The starting design is a nanobody that sits with all its CDR loops against the sulfurtransferase TusA from Alphaproteobacteria, covering a helix, the loop leading into it and part of a second helix. The structures here are predicted, and every effect described comes from a computed assessment of the interface, with nothing measured.

The target sequence: MADLEVDALGLLCPLPVLRLRKRMAPLPSGATVVLLADDPAAQIDVPHFCAEGGHEFLGVEGHAYSLRKG

The starting nanobody: QVQLQESGGGLVQAGGSLRLSCAASGRIDDDILMGWYRQAPGKEREFVATISWLGYTNYADSVKGRFTISRDNAKNTVYLQMNSLKPEDTAVYYCAAADFDRAGAAFFRGEGIDYWGQGTQVTVSS

Co-folded model of the target and the binder:
């Protein structure tokens, strides 16, 4: 089970990544986060966000994007 | 309290370029999403482009490849570079700002907007 789940279904770029960043900001390094997003752009945006922010992208299954906070 | 001031509008021939600026006064933080809308005579106001302070962007299909939105965080200013302008781009262009989390998807419908500029006229002649 992830430490945080962020619901961004129905939101378009850039909203899912903005919400993800805001919601995970208080978490410590090593926390696991799942973003729920059905925006096609999330397939590009979430890995990019992880790379830029020093987070580990763990993968995607359906609409669920998993990452570990750096 | 945020105030938005657009500039850079004018008259240009088809195929030409213009660069719009939107200067924000007051405090802009990570919760605020800024963007551009336009309203042509007899039409509803429509979304044009948005940029987050992280640099993530979105564009209306009608302007993709021709317009580029950018941001100078030090100046609290957002720019819209408009290339390959067409007569159909003629409109009043409005800068807008909203709390992205509260506005959610409504932002793309021009709803839930917290602050509007007064608008700048862009006229593209054939």
């Amino acid at each position: 089970m992830a430490d945080l789940e962020v619901d961004a279904l129905g939101l378009l770029c850039p909203l899912p990544v903005l919400r993800l960043r805001k919601r995970m900001a208080p978490l410590p390094s090593g926390a696991t986060v799942v973003l729920l997003a059905d925006d096609p752009a999330a397939q590009i945006d979430v890995p990019h966000f992880c790379a830029e922010g020093g987070h580990e992208f763990l993968g995607v299954e359906g609409h669920a994007y998993s990452l570990r906070k750096g | 309290q945020v105030q938005l001031q657009e500039s850079g509008g004018g008259l240009v021939q088809a195929g030409g370029s213009l660069r719009l600026s939107c200067a924000a006064s007051g405090r802009i933080d990570d919760d605020i999403l800024m963007g551009w809308y336009r309203q042509a005579p007899g039409k509803e106001r429509e979304f044009v482009a948005t940029i987050s302070w992280l640099g993530y962007t979105n564009y209306a299909d009608s302007v993709k490849g021709r317009f580029t939105i950018s941001r100078d965080n030090a100046k609290n200013t957002v720019y819209l570079q408009m290339n390959s302008l067409k007569p159909e781009d003629t409109a009043v262009y409005y800068c807008a700002a909203a709390d992205f989390d509260r506005a959610g998807a409504a932002f793309f419908r021009g709803e839930g907007i917290d602050y509007w500029g007064q608008g700048t006229q862009v006229t593209v002649s054939s």

Residues are numbered sequentially along each chain. The target offers a largely hydrophobic patch, running from L12, C13 and P14 to L15, V17 and L18, and then a basic stretch of R19, R21, K22 and R23. The nanobody covers the patch with L33, S52, Y56, N58, F100 and F108, while its D30, D31 and D101 pair with the positive charges.

Trial 1 makes L33M in CDR1, where the leucine rests against target P14. The mutation is predicted to diminish binding greatly, and the starting sequence remains the working design. The variant cannot be placed on the target with confidence, so there are no new contacts to read. Possibly a longer, more flexible side chain fits against the proline ring less well than branched leucine.

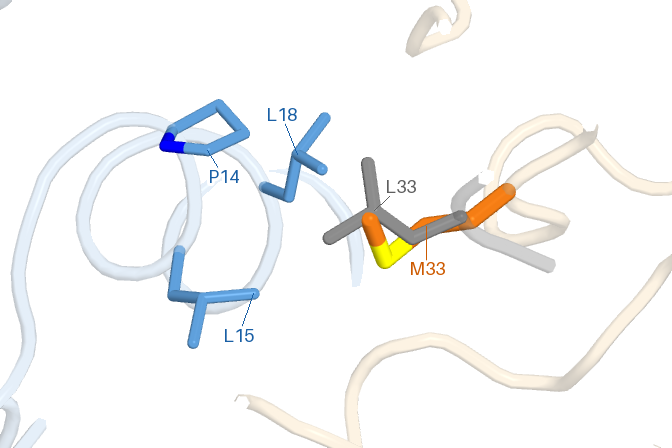
L33M beside target P14, L15 and L18, with the old side chain in gray, the new one in orange and target residues in blue. Throughout, dashed lines are the polar contacts of just the one model drawn; a bond that most other predictions lack is treated as absent in the text.

Trial 2 tries D101E in CDR3, lengthening an aspartate that forms salt bridges with target R19, K22 and R23. The modelled interaction gets stronger, and E101 enters the working design. The glutamate keeps the bridges to R19 and R23 but lets go of K22. Its extra methylene may let the carboxylate meet the arginines with better geometry.

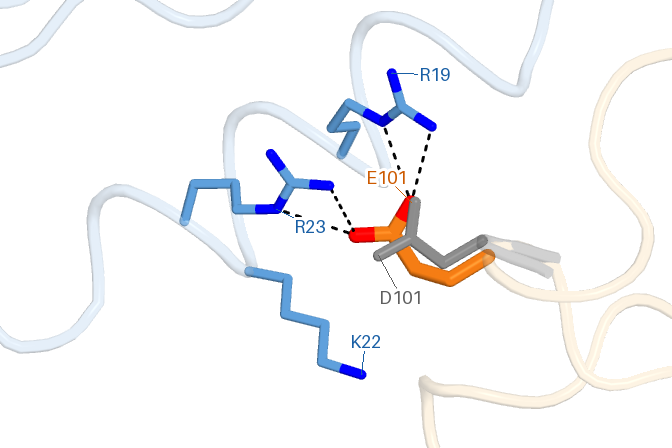
D101E with target R19, K22 and R23.

Trial 3 combines Y56H and E101L. The CDR2 tyrosine lies against target P14, V17, D45 and H48 and hydrogen bonds to H48 and the F49 backbone, while the glutamate pairs with target R19 and R23. This variant is expected to be a much weaker binder and is dropped. No reliable pose emerges. Histidine lacks tyrosine's reach and leucine cannot form a salt bridge, so either could be responsible.

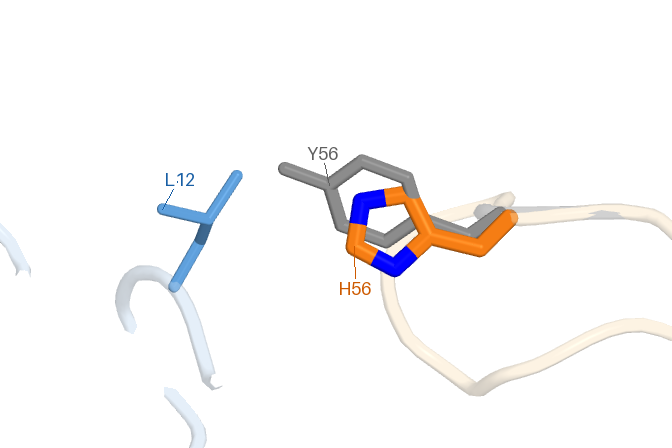
Y56H near target L12, with the old binder superimposed on the new pose.

In trial 4, D30E and L54E change the surroundings of target R21, which forms a salt bridge with the CDR1 aspartate and touches the CDR2 leucine. Together they are predicted to boost binding greatly, and both are carried forward. E30 keeps the bridge, lies along R21 and adds a backbone hydrogen bond to it. Binder E54 and D31 now form salt bridges with that arginine too, and binder N58 settles against target C13. Gathering acidic groups around R21 plausibly explains the gain, though the share of each mutation is unknown.

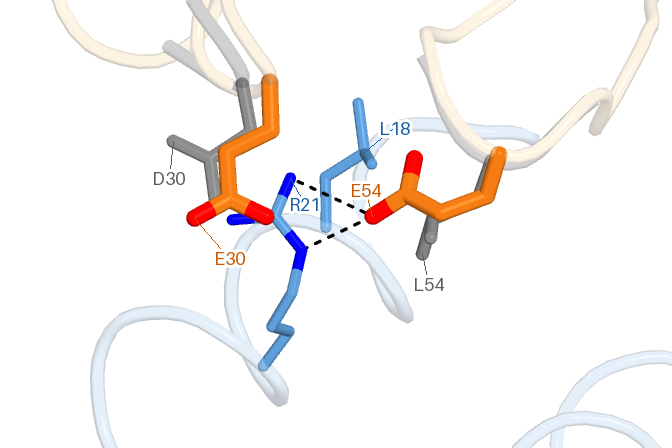
D30E and L54E with target L18 and R21.

Trial 5 introduces S52I and N58F in CDR2. The serine sits against target P14 and L18, and the asparagine contacts target C13 and hydrogen bonds to its backbone. The modelled interaction gets far weaker, so neither is kept. The docking is too uncertain to interpret, but both mutations add bulk close to the target, and a phenylalanine side chain cannot replace an amide's hydrogen bond.

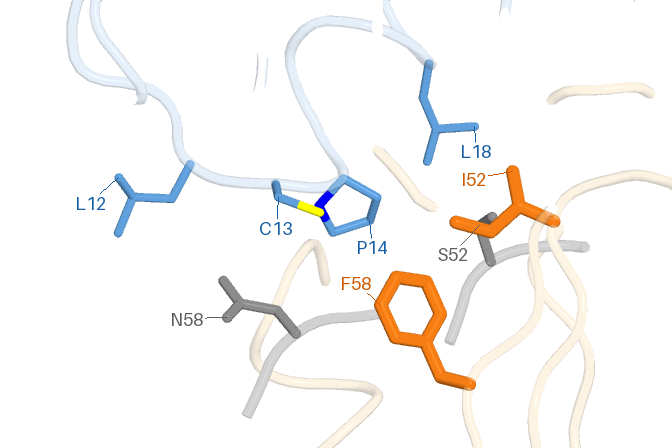
S52I and N58F alongside target L12, C13, P14 and L18.

Trial 6 is F108V, at a CDR3 ring that leans on target L12 and L15. The variant is predicted to bind much worse, and phenylalanine stays. Valine makes no lasting contact with the target. Binder N58 also loses its packing against target C13, although binder L33 picks up target L18. The simplest reading is that valine, while hydrophobic, is too short to reach the leucines that the ring covers.

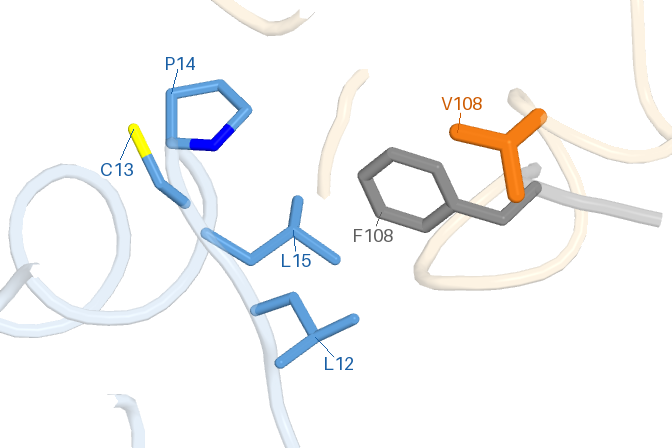
F108V with target L12, C13, P14 and L15.

Trial 7 takes S52I alone, replacing the serine next to target P14 and L18. It is predicted to diminish binding sharply and is discarded. Again the nanobody finds no well-defined position. This mutation is therefore damaging without N58F, whose own effect remains open. Despite the hydrophobic neighbours, there is probably too little room here for a bulky, beta-branched side chain.

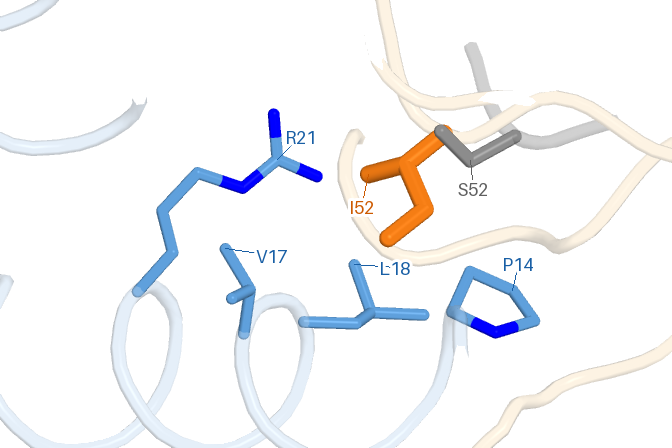
S52I among target P14, V17, L18 and R21.

Trial 8 pairs N58Y with F108N, changing the asparagine bonded to the backbone of target C13 and the ring on target L12 and L15. A much weaker binder is expected, and the working design stands. With no trustworthy pose, the cause cannot be assigned. Loss of the ring would fit the F108V result, but the large tyrosine could also crowd the target loop.

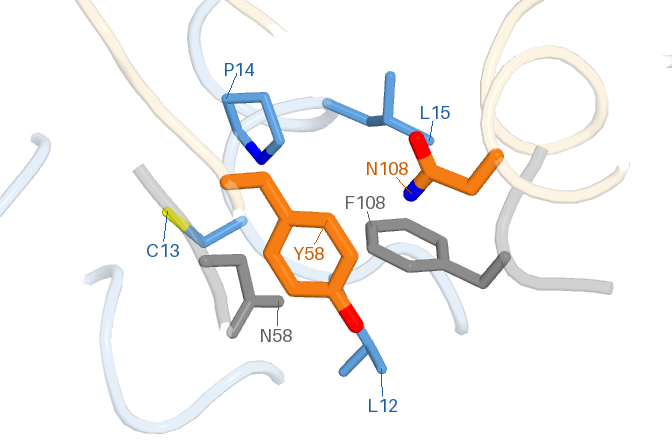
N58Y and F108N with target L12, C13, P14 and L15.

Trial 9 makes Y56N. In the working design this tyrosine spans target P14, V17, D45 and H48, with a hydrogen bond to H48. The modelled interaction becomes much weaker, so tyrosine is retained. Asparagine only grazes target C13, P14 and V17, and binder N58 no longer packs against C13. The long aromatic side chain seems to tie the hydrophobic patch to the second helix, a distance that a short amide cannot cover.

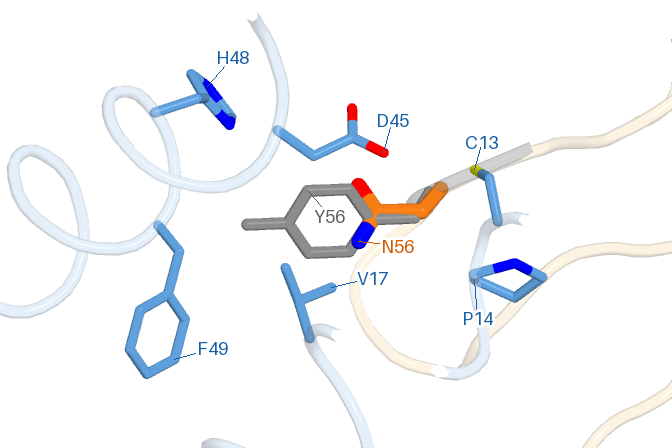
Y56N with target C13, P14, V17, D45, H48 and F49.

Trial 10 brings R109T to a CDR3 position that has no persistent contact with the target. The variant is predicted to bind better and becomes the working design. Threonine makes no persistent contact either, so the contacts do not explain the result. Removing a positive charge may help against a basic surface, or the loop may favor a different shape, but both ideas are conjecture.

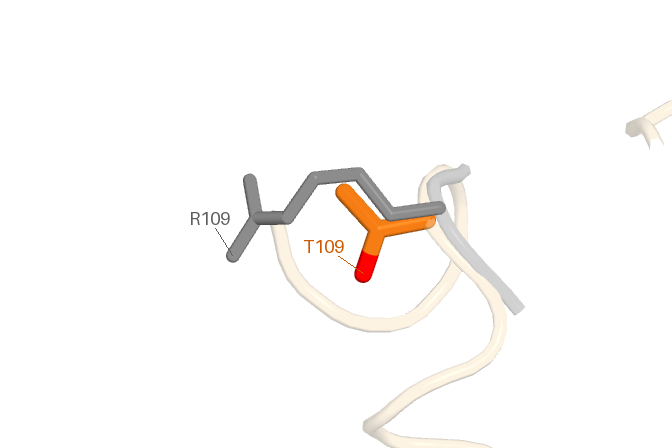
R109T, with no target residue near enough to be drawn.

Trial 11 tests A98L, also in CDR3 and also at a residue that does not steadily touch the target. Here the design is predicted to bind far worse, and alanine is kept. The complex has no dependable arrangement, and no contact of the alanine accounts for that. Since the position lies at the base of CDR3, a larger side chain might displace the loop that carries F100, E101 and F108.

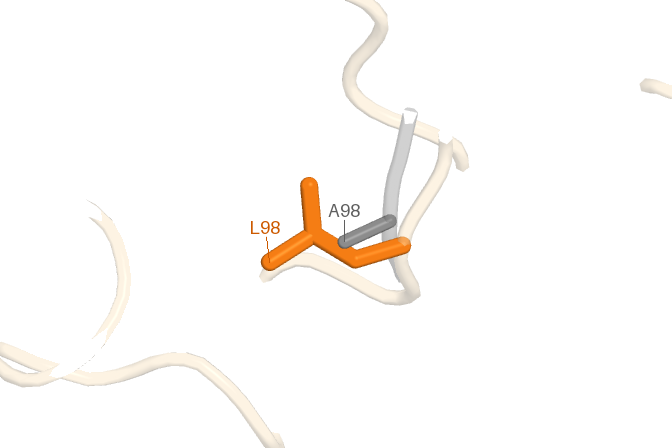
A98L, with no target residue close enough to appear.

Trial 12, F108E, puts an acid in place of the ring that covers target L12 and L15. The mutation is predicted to diminish binding severely and is not adopted. Its pose is unresolved, but a carboxylate beside leucines would probably pay to shed water and gain no partner in return. Negative charge appears useful on this target only when it is suitably placed.

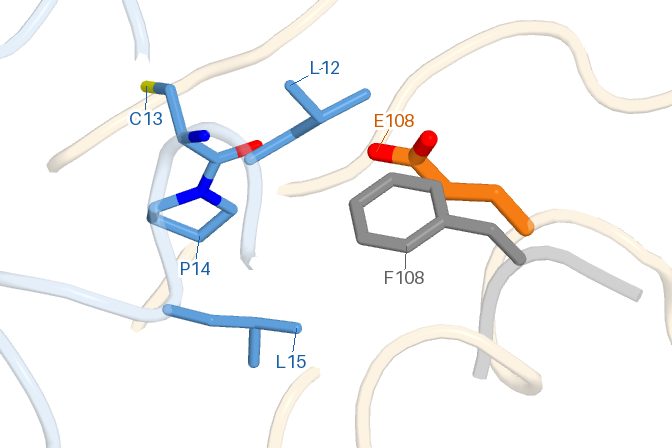
F108E beside target L12, C13, P14 and L15.

Trial 13 combines D31I and N58I. The aspartate forms salt bridges with target R21 and K22, and the asparagine packs against target C13 and bonds to its backbone. The result is expected to be a far weaker binder and is set aside. No convincing bound arrangement is found. Each isoleucine removes a polar group that has a partner on the target, and this trial cannot say which loss matters more.

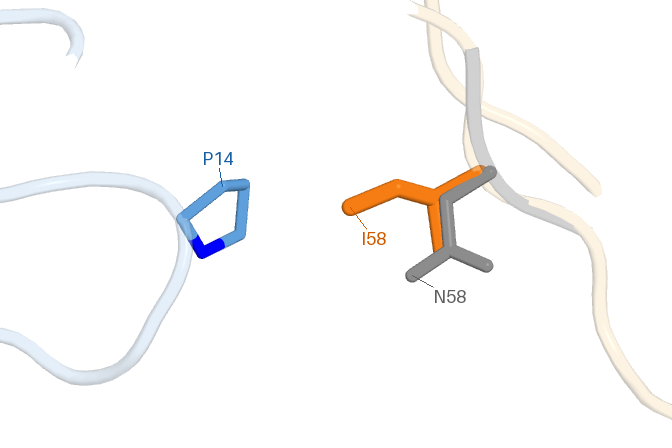
N58I near target P14, with the old binder superimposed on the new pose.

Trial 14 makes T50I in CDR2, where the threonine only brushes target P14. The modelled interaction gets weaker, though less drastically than in the other losses, and threonine stays. Isoleucine does pack against P14, but binder L33 shifts from P14 to target L18, and binder E101 loses its salt bridge to target R19. The new contact seems to come at the expense of better ones.

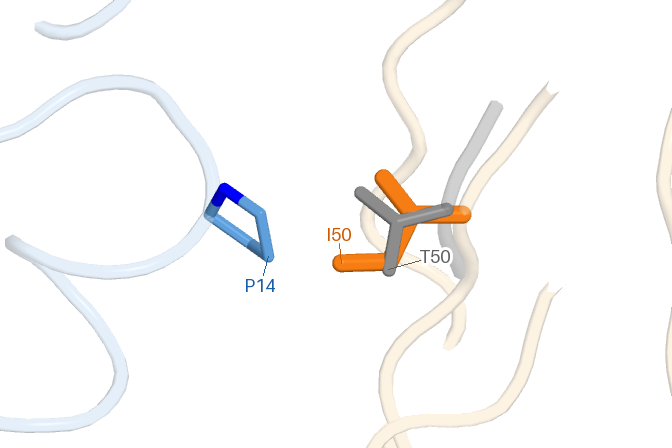
T50I with target P14.

Trial 15 repeats L33M, now in a working design carrying E30, E54, E101 and T109, with the leucine still on target P14. Once more the variant is predicted to bind much worse, and leucine is retained. This time there is a pose to inspect, with methionine touching target P14, L15 and L18. That wider contact does not explain the loss. Leucine's shape and lower flexibility may matter more than how many neighbours the side chain reaches.

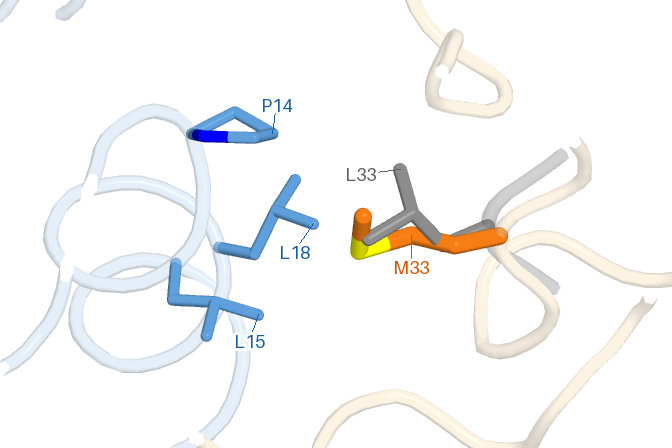
L33M with target P14, L15 and L18.

Trial 16 applies L33F and F100L together. The leucine contacts target P14, while the CDR3 phenylalanine lies along the helix over target L15, L18, R19 and K22. The modelled interaction is far weaker, and both mutations are rejected. The nanobody's placement is uncertain. A ring may be too large at position 33, and leucine may cover too little of the helix at position 100, but the effects cannot be separated.

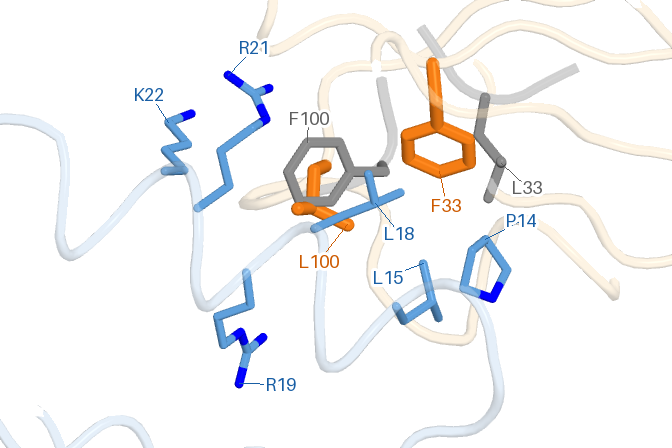
L33F and F100L with target P14, L15, L18, R19, R21 and K22.

The best of the series is the working design from trial 10, which carries D30E, L54E, D101E and R109T. It has a confidently modelled interface and is predicted to bind far better than the starting design.

Its sequence: QVQLQESGGGLVQAGGSLRLSCAASGRIDEDILMGWYRQAPGKEREFVATISWEGYTNYADSVKGRFTISRDNAKNTVYLQMNSLKPEDTAVYYCAAADFERAGAAFFTGEGIDYWGQGTQVTVSS

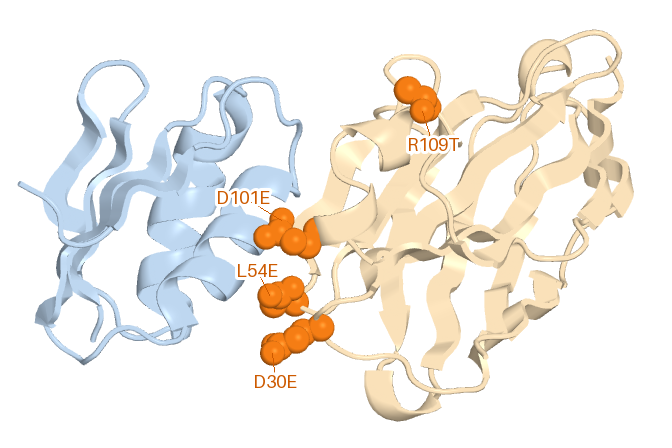
The whole final complex, with the target in pale blue, the binder in pale orange and the side chains changed by D30E, L54E, D101E and R109T as orange spheres.

Against this target, the predictions favor acidic side chains facing the basic stretch of the helix. Binder E30, D31 and E54 surround target R21, with D31 also reaching K22, although the glutamates at 30 and 54 are supported only as a pair. At binder position 101, facing target R19 and R23, glutamate is preferred to aspartate. Threonine is preferred to arginine at binder position 109, for reasons the contacts leave open.

Over the hydrophobic patch, the predictions favor a close match of shape. The binder does best with leucine at 33 on target P14, a small serine at 52 beside target L18, tyrosine at 56 reaching across to target H48 and F49, and phenylalanine at 108 on target L12 and L15. Binder N58, bonded to the target's C13 backbone, and binder F100, lying along the helix, also look worth keeping, though neither is changed on its own. The changes to avoid are shrinking the aromatics at 56 and 108, putting an acid against the target's L12 and L15, using methionine at 33, and adding bulk at 50, 52 or 98, even where it promises another contact.